# Reading the interface of a minibinder for vitamin D-binding protein

The target is an albumin domain of bovine vitamin D-binding protein, the plasma carrier of vitamin D metabolites. The site is a largely hydrophobic helical surface, with some polar side chains and flanking loops.

Target sequence: FSLLTIMTNRICSQYAAYGKEKSRLSHLIKFAQKVPTAHLEDVLPLAEDITTILSKCCDSVSEDCIKELPEYAVKLCDNLSTKNSKFKDCCQEKTPMEIFVCAYFMPASPNPELPDVKLPMNKDVCDEGNTKVLDQYIFELSRKTQIPEVFLTKILESTLKSLDECCHSESSTACLNAKGPQLTR

Starting minibinder, 71 residues: MIFYITIIELHKRFFQYLREEGYSEEEIESLADNVDLLVKFMKRFIEKTGYKFESDDEYEEVMDTFREIFQ

Folding the sequences together gives this model.
Amino acid sequence: FSLLTIMTNRICSQYAAYGKEKSRLSHLIKFAQKVPTAHLEDVLPLAEDITTILSKCCDSVSEDCIKELPEYAVKLCDNLSTKNSKFKDCCQEKTPMEIFVCAYFMPASPNPELPDVKLPMNKDVCDEGNTKVLDQYIFELSRKTQIPEVFLTKILESTLKSLDECCHSESSTACLNAKGPQLTR
Amino acid sequence: MIFYITIIELHKRFFQYLREEGYSEEEIESLADNVDLLVKFMKRFIEKTGYKFESDDEYEEVMDTFREIFQ
Repeated sequence: FSLLTIMTNRICSQYAAYGKEKSRLSHLIKFAQKVPTAHLEDVLPLAEDITTILSKCCDSVSEDCIKELPEYAVKLCDNLSTKNSKFKDCCQEKTPMEIFVCAYFMPASPNPELPDVKLPMNKDVCDEGNTKVLDQYIFELSRKTQIPEVFLTKILESTLKSLDECCHSESSTACLNAKGPQLTR
Repeated sequence: MIFYITIIELHKRFFQYLREEGYSEEEIESLADNVDLLVKFMKRFIEKTGYKFESDDEYEEVMDTFREIFQ
């Protein structure tokens, strides 16, 4: 089996185990840690796009993932090559397949020198119009924190489920205050 | 949110400890799939470094949540 076939099988196995939303979260965290110099607006569509691609190609027996993932890598370069020098290096003088492989194996390089991350306000976490508030917090936390992505994904998925339960409870304010009290010193 | 901040801070210190003990990134990442071993190393970290919780109740709740997350 080719390297790309082995990588694609591994990616689809994780997608099958995680499901769509956990996979999106995992990729958002990976991008934050690989390209800590980017902004959420640079990476969020990429995390959504890869997850959409996987939701379609991983269900088939065909080699559609092997075709689509290299094409996706060109979009990675368009969005990220100016934001990170290591990612820029992945994009130079390479085929789309080589770009995808380079980006896939790019090590995390979170930056602990970044400013401390502010917790979202309790009033903002349940507002359906502020879906990006939590993604922004996840991005800022992930790009600063020296915790491996696989652990962050599991911790943050559990956190998001707990918040969602509060947002659908009889008193979301009381639930959120019990689980996520105000930041005080 | 404070509860999950505690879990995140605990993990930051835990992974720093493992790296200082010489474990590779691959070895560290593999703990995500072996909850029994992860818990064993986490308890050893707490004992060796003296990581402090505000109470025994906080410790138990954090460890119970930790087991739920990584089972």

All structures here are modeled, so read every effect on binding as a prediction, not a measurement. Each candidate is built on and compared with the reference, meaning the best design so far. Mutations are always in the binder, and residues numbered above 100 belong to the target.

## Met1Tyr + Tyr4Ser

The binder's N-terminal Met1 rests on Leu163 and forms a backbone hydrogen bond with Lys179. Tyr4, in helix 1, hydrogen-bonds to Ser158 and touches Thr159.

The variant shows essentially unchanged predicted binding and is not kept. The binder shifts, Tyr1 only grazes the target, and Ser4 bonds to the Gln182 backbone. New Ile2 contacts with Tyr137 and Thr159 may offset losses further along helix 1.

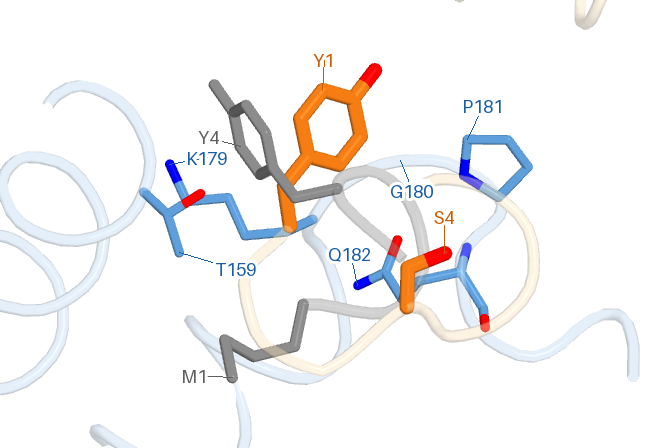
Met1Tyr + Tyr4Ser near target Thr159 and Lys179 to Gln182, with the old binder laid onto the new pose (old side chains gray, new orange, target blue). The close-ups each come from a single predicted structure, whose polar contacts are dashed; the discussion ignores those that don't recur across predictions.

## Ile69Asn

Ile69, in helix 4, lies against Lys154, Ile155 and Ser158. The mutation is classed as affinity-neutral in the prediction, so the reference stands. Asn69 trades that packing for a backbone hydrogen bond to Lys154. The pose moves and Met1 finds Pro120, Leu134 and Tyr137, which may compensate.

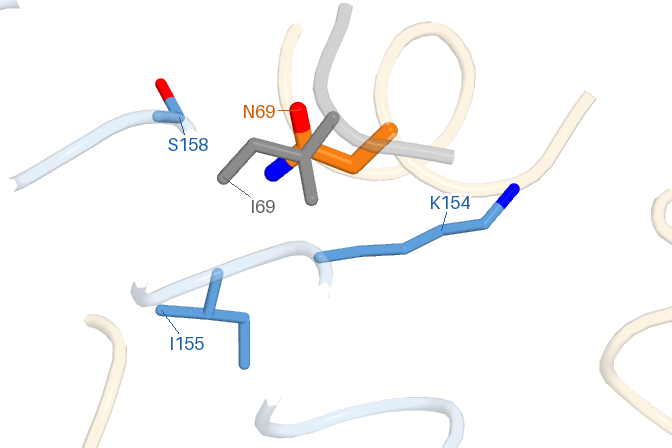
Ile69Asn beside target Lys154, Ile155 and Ser158.

## Met1Tyr + Ile69Asn

This pairing replaces both the methionine on Leu163 and the isoleucine on Lys154, Ile155 and Ser158. Binding afterward is predicted to be weaker.

In a shifted pose, Tyr1 reaches Leu119 and hydrogen-bonds to Asn122, Asn69 only skims the surface, and Tyr4 loses Ser158. Each mutation is tolerated in an earlier candidate, so the cost may come from disturbing both ends of the binder at once.

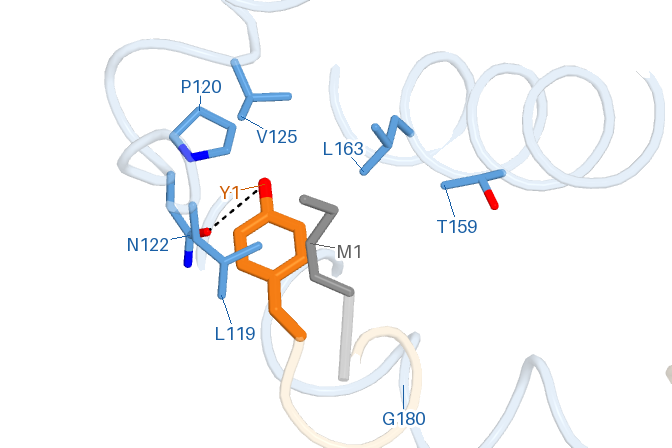
Met1Tyr with target Leu119, Asn122 and Leu163 among its neighbors.

## Phe15Val

Phe15, in helix 1, sits against Ile147, Pro148 and Phe151. The Phe15Val variant shows better predicted binding and becomes the reference.

Valine keeps only Pro148, but the binder's His11 and Ile28 now reach Phe151, and Ile2 meets Leu119. A smaller hydrophobic side chain probably lets its neighbors close around the target's aromatic ring.

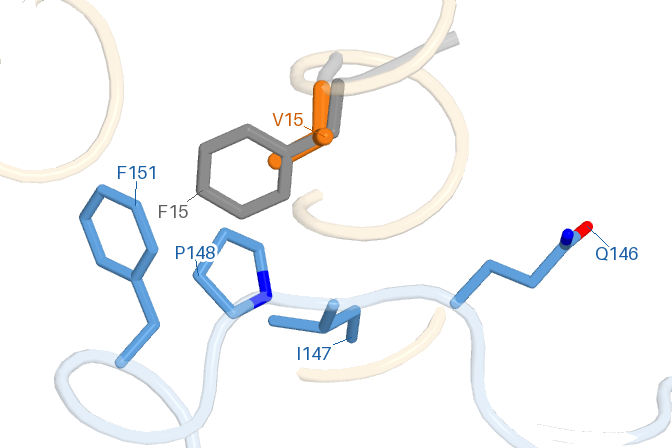
Phe15Val beside target Gln146, Ile147, Pro148 and Phe151.

## Phe70Ile

Phe70, in helix 4, covers Phe151, Lys154 and Ile155. The prediction classes this mutant as affinity-reducing. Ile70 holds on to Lys154 alone, the binder moves, and Ile7 also leaves Ile155. Isoleucine is still hydrophobic, but it seems to lack the reach to span this patch.

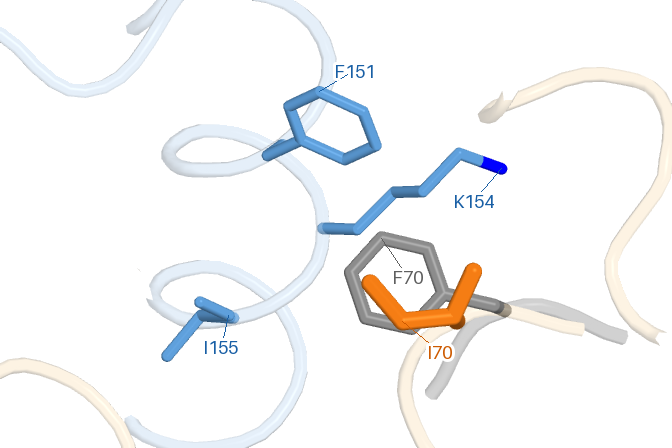
Phe70Ile beside target Phe151, Lys154 and Ile155.

## Arg19Asn + Asp33Val

Arg19, in helix 1, hydrogen-bonds to the Gln146 backbone, and Asp33, in helix 2, forms a salt bridge with Lys154. Predicted binding after these mutations is far weaker.

The binder cannot be placed reliably, so there are no new contacts to read. Asparagine may be too short for Gln146, and valine cannot pair with lysine, but neither mutation is tested alone.

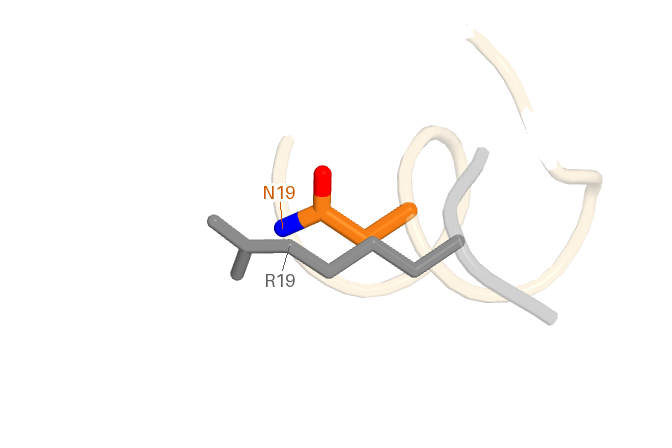
Arg19Asn, with the old binder laid onto the new pose.

## Met1Ile + Tyr4Gln

In the current reference, Met1 only brushes the region around Leu119, Tyr137 and Leu163, while Tyr4 engages Ser158 and Thr159. The variant shows about the same computed binding and is set aside.

Ile1 settles against Leu119, Pro120, Tyr137 and Leu163. Gln4 hydrogen-bonds to Tyr137 and touches Leu156 and Thr159, while Ile2 loses Leu119. It looks like an even trade.

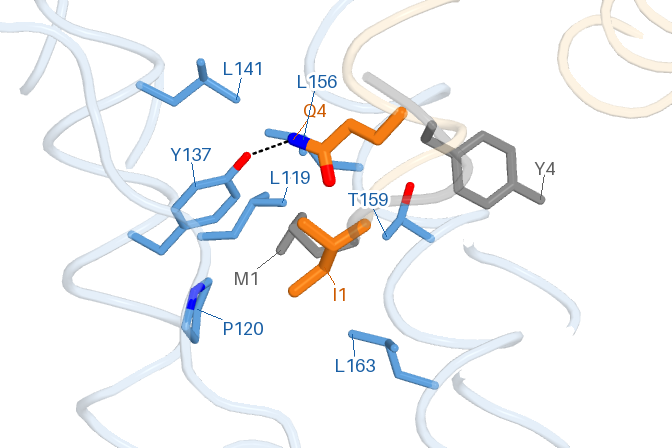
Met1Ile + Tyr4Gln among target Leu119, Tyr137, Leu156, Thr159 and Leu163.

## Phe3Met + Val15Glu

Both positions are in helix 1, where Phe3 touches Gly180 and Val15 touches Pro148. This mutant is predicted to be strongly affinity-reducing, and no trustworthy binding mode emerges. A carboxylate beside the nonpolar Pro148 and Phe151 is a plausible cause, since burying charge is costly, although Phe3Met may contribute.

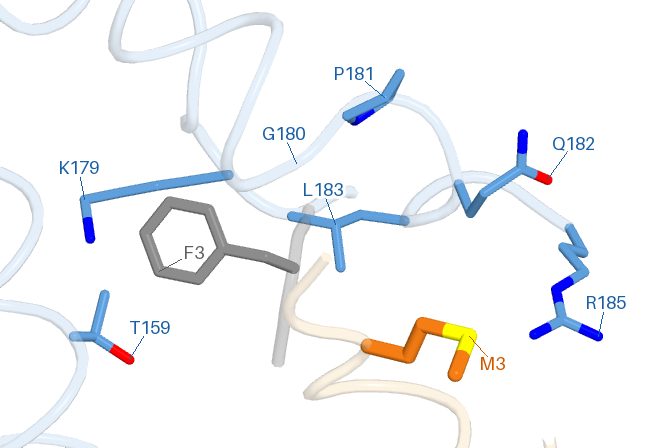
Phe3Met near target Thr159, Lys179 to Leu183, and Arg185.

## Tyr4Thr + Ile8Phe

Tyr4 contacts Ser158 and Thr159, and Ile8, a helical turn further on, leans on Ile155. Modeled binding after the pair is weaker.

Phe8 reaches widely, including Leu141, Ile147, Leu152 and Leu156, but Thr4 hardly meets the target. The pose shifts, taking Ile2 and Ile5 off Leu119 and Ile7 off Ile155. The larger ring may gain its contacts by displacing the helix, though the loss of Tyr4 could also matter.

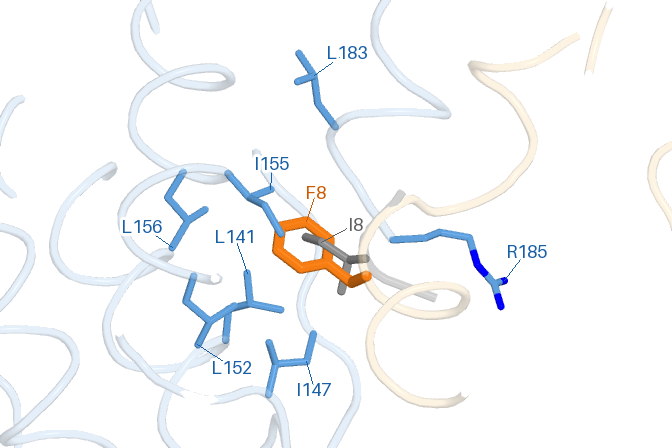
Ile8Phe among target Leu141, Ile147, Leu152, Ile155 and Leu156.

## Ile2Tyr + Phe3Ile

At the start of helix 1, Ile2 touches Leu119 and Phe3 touches Gly180. The variant shows slightly better predicted binding, and both mutations join the reference.

Tyr2 lies against Lys179, Ile3 makes no lasting contact, and Tyr4 gains Ser162. An aromatic ring can suit the aliphatic stem of a lysine, but the small gain belongs to the pair.

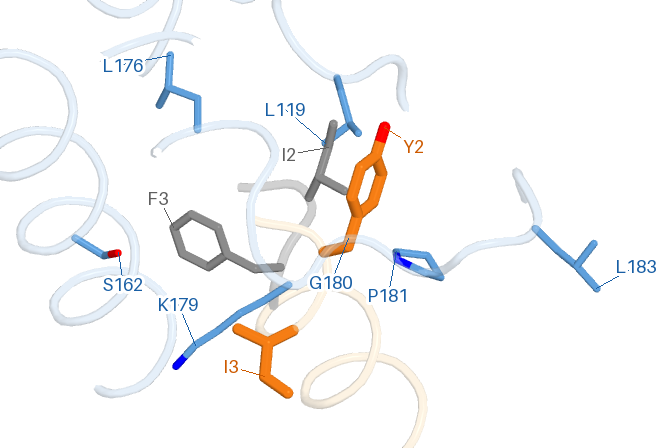
Ile2Tyr + Phe3Ile near target Leu119, Ser162, Lys179 and Gly180.

## Ile28His + Asp33Glu

In helix 2, Ile28 contacts Phe151 and Asp33 pairs with Lys154. The computed classification is affinity-neutral, and neither mutation is kept.

His28 still meets Phe151, whereas Glu33 has no stable partner. Either the salt bridge is dispensable, or new contacts from Met1 to Leu176 and from Tyr2 to Met121 and Asn177 cover its loss.

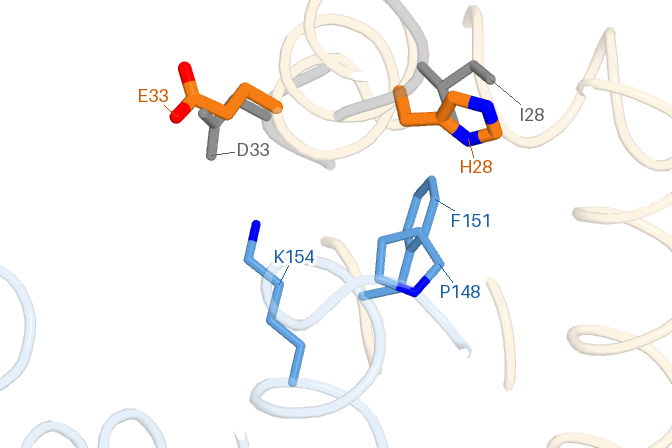
Ile28His + Asp33Glu beside target Pro148, Phe151 and Lys154.

## Lys12Tyr

Lys12, in helix 1, lies along Ile147. Binding after Lys12Tyr is expected to be about the same, so lysine stays. The ring adds Thr145, but His11 loses Ile147 and the Asp33 salt bridge opens, which may cancel any benefit.

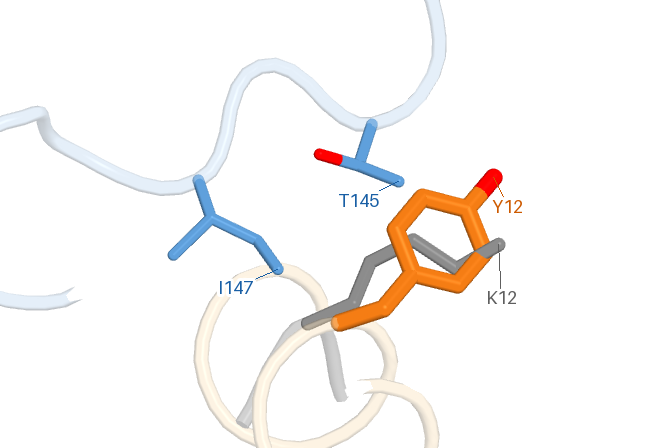
Lys12Tyr beside target Thr145 and Ile147.

## Glu29Val

Glu29, in helix 2, touches Pro148 and Val150. The Glu29Val variant shows no real change in predicted binding and is not adopted. Valine retains Pro148, and Met1 gains contacts around Cys166 and Leu176. The charge at position 29 appears to matter little.

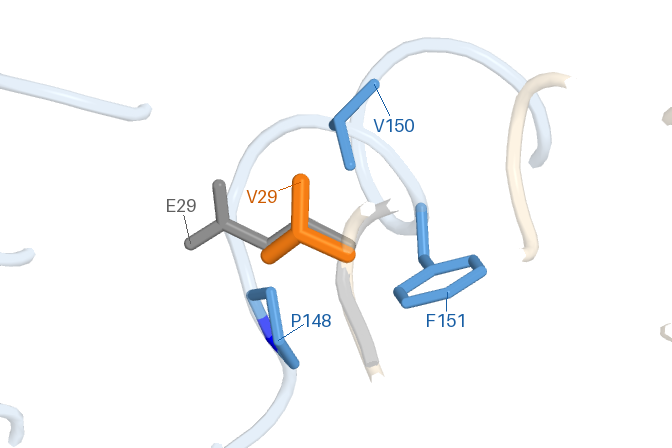
Glu29Val beside target Pro148, Val150 and Phe151.

## His11Phe + Lys12Arg

In helix 1, His11 sits among Ile147, Phe151 and Ile155, and Lys12 shares Ile147. This mutant is modeled as affinity-neutral, leaving the reference in place.

Phe11 keeps the same partners and Arg12 adds Thr145, while the Asp33 salt bridge is lost. Position 11 may be served by a flat ring regardless of its polarity.

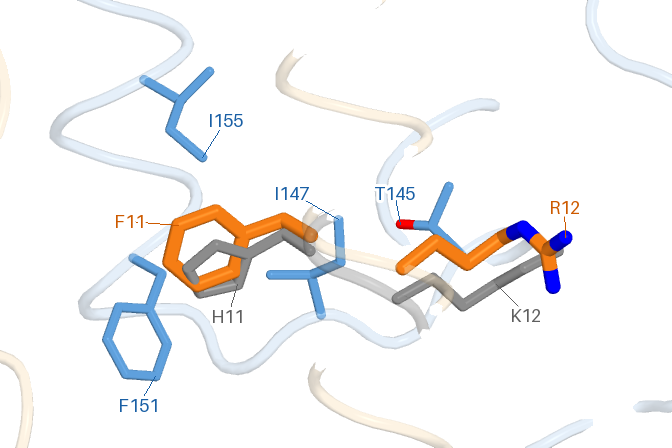
His11Phe + Lys12Arg beside target Thr145, Ile147, Phe151 and Ile155.

## Ile28Tyr + Glu61Tyr

Ile28 rests on Phe151, while Glu61, in helix 4, has no consistent target partner. Binding after these mutations is predicted to be slightly weaker.

Tyr28 contacts Pro148 instead of Phe151, Tyr61 reaches Gly180 and Pro181, and Ile5 loses Leu119. The new packing may not quite repay the old, but the contacts do not show which mutation is responsible.

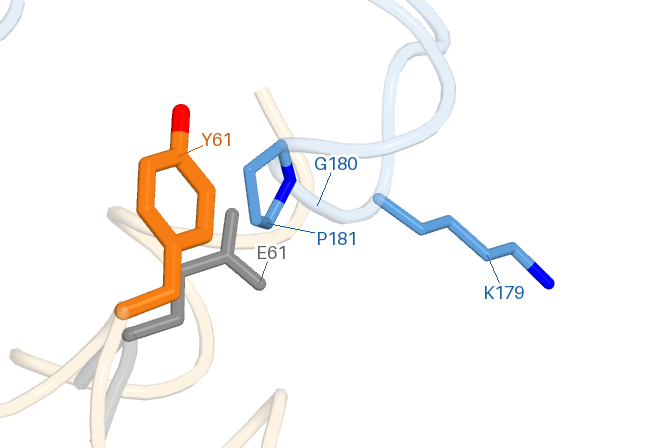
Glu61Tyr near target Lys179, Gly180 and Pro181.

## Tyr4Ser + Ala32Ile

Tyr4 lies across Ser158, Thr159 and Ser162. Ala32, in helix 2, touches Val150 and Phe151, and its backbone hydrogen-bonds to Lys154. The variant shows roughly unchanged modeled binding and is not carried forward.

Ser4 hydrogen-bonds to Thr159, which suits this hydroxyl-rich stretch. Ile32 fits against Val150, Phe151 and Lys154, but its bulk may crowd its neighbors, as Ile28 leaves Phe151 and Asp33 leaves Lys154.

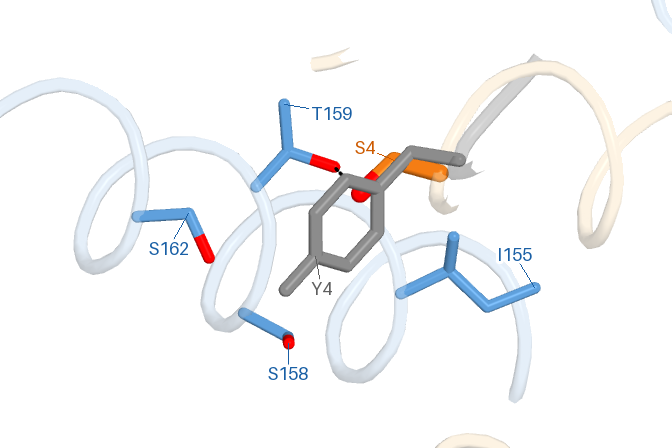
Tyr4Ser beside target Ile155, Ser158, Thr159 and Ser162.

## Ile5Trp + Ile8Thr

On helix 1, Ile5 touches Leu119 and Ile8 touches Ile155. The pair is classed as neutral for predicted affinity, so both isoleucines stay.

Trp5 spreads over Leu119, Pro120, Met121, Tyr137 and Thr159, while Thr8 meets Leu141 instead of Ile155. Extra aromatic surface may be balancing a less hydrophobic position 8 and the loss of the Asp33 salt bridge.

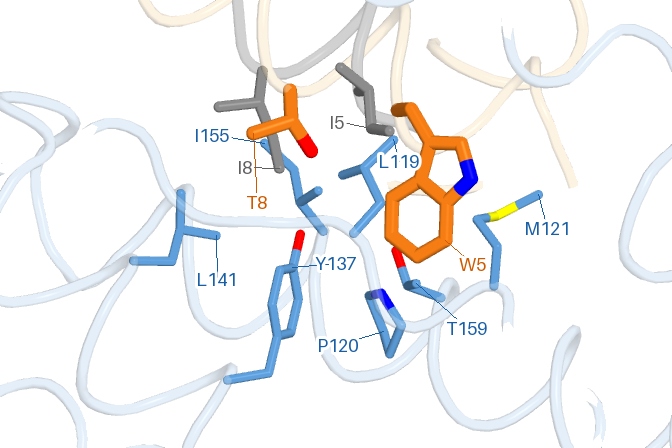
Ile5Trp + Ile8Thr among target Leu119, Met121, Tyr137, Leu141 and Ile155.

## Ile5Glu + Asp57Glu

Ile5 contacts Leu119, and Asp57, in helix 4, makes no persistent contact with the target. Predicted binding after these mutations is stronger, and the candidate becomes the reference.

Glu5 still lies against Leu119 and also hydrogen-bonds to its backbone, while Met1 gains Leu119, Thr159 and Cys166. Glutamate plausibly suits this loop by offering both a nonpolar stem and a hydrogen-bond acceptor. Glu57 stays off the interface, making position 5 the likelier contributor, though no candidate separates the two.

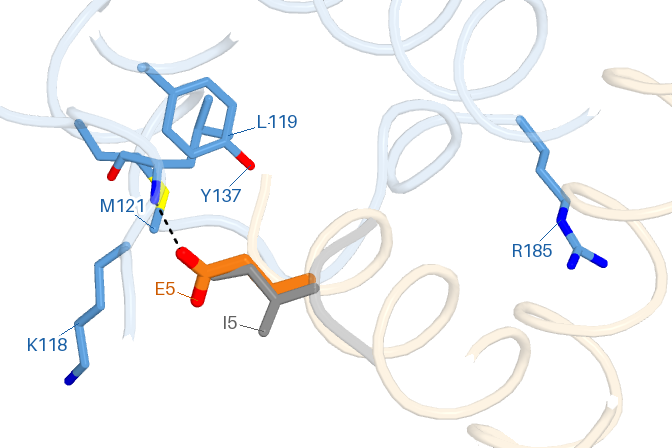
Ile5Glu near target Lys118, Leu119, Met121, Tyr137 and Arg185.

## The resulting design

The best design overall is Ile2Tyr + Phe3Ile + Ile5Glu + Phe15Val + Asp57Glu. It is predicted to bind far better than the start, and its interface is modeled with confidence.

Final sequence: MYIYETIIELHKRFVQYLREEGYSEEEIESLADNVDLLVKFMKRFIEKTGYKFESDEEYEEVMDTFREIFQ

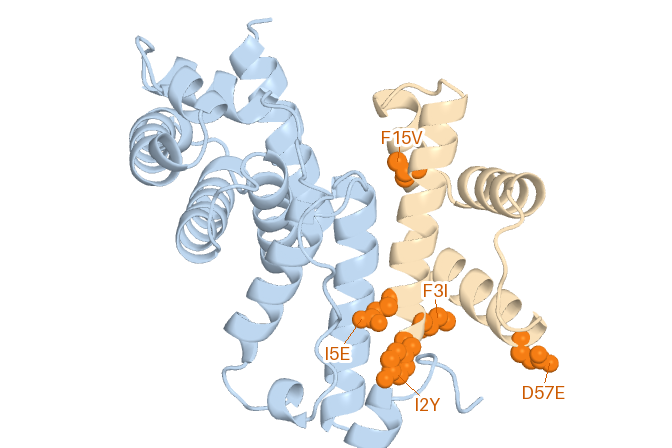
The whole final complex, with the target pale blue, the binder pale orange and side chains that differ from the start as orange spheres.

## What this target wants from a binder

The predictions favor a close hydrophobic fit around target Ile147, Pro148, Phe151 and Ile155, supplied by binder Ile7, Ile8, His11, Val15, Ile28, Leu31, Ala32, Leu38, Ile69 and Phe70. The preferred size depends on the position: small, nonpolar valine is favored over phenylalanine at 15, while phenylalanine is favored over isoleucine at 70.

At the binder's N-terminus, the favored arrangement has Met1 tucked among target Leu119, Met121, Leu163, Cys166 and Leu176, a tyrosine at 2 along Lys179, and a glutamate at 5 bonding to the Leu119 backbone. Arg19 and Asp33 add polar links to target Gln146 and Lys154, although several candidates lose the salt bridge at no net predicted cost. Positions 4, 12 and 29 accept quite different side chains.

The predictions argue against removing the ring at 70 and, most strongly, against Arg19Asn + Asp33Val and Phe3Met + Val15Glu. They also disfavor Met1Tyr + Ile69Asn, Tyr4Thr + Ile8Phe and, mildly, Ile28Tyr + Glu61Tyr. In each of those last three a new aromatic ring finds contacts while others are lost, so judge a bulky mutation by what happens across the whole interface.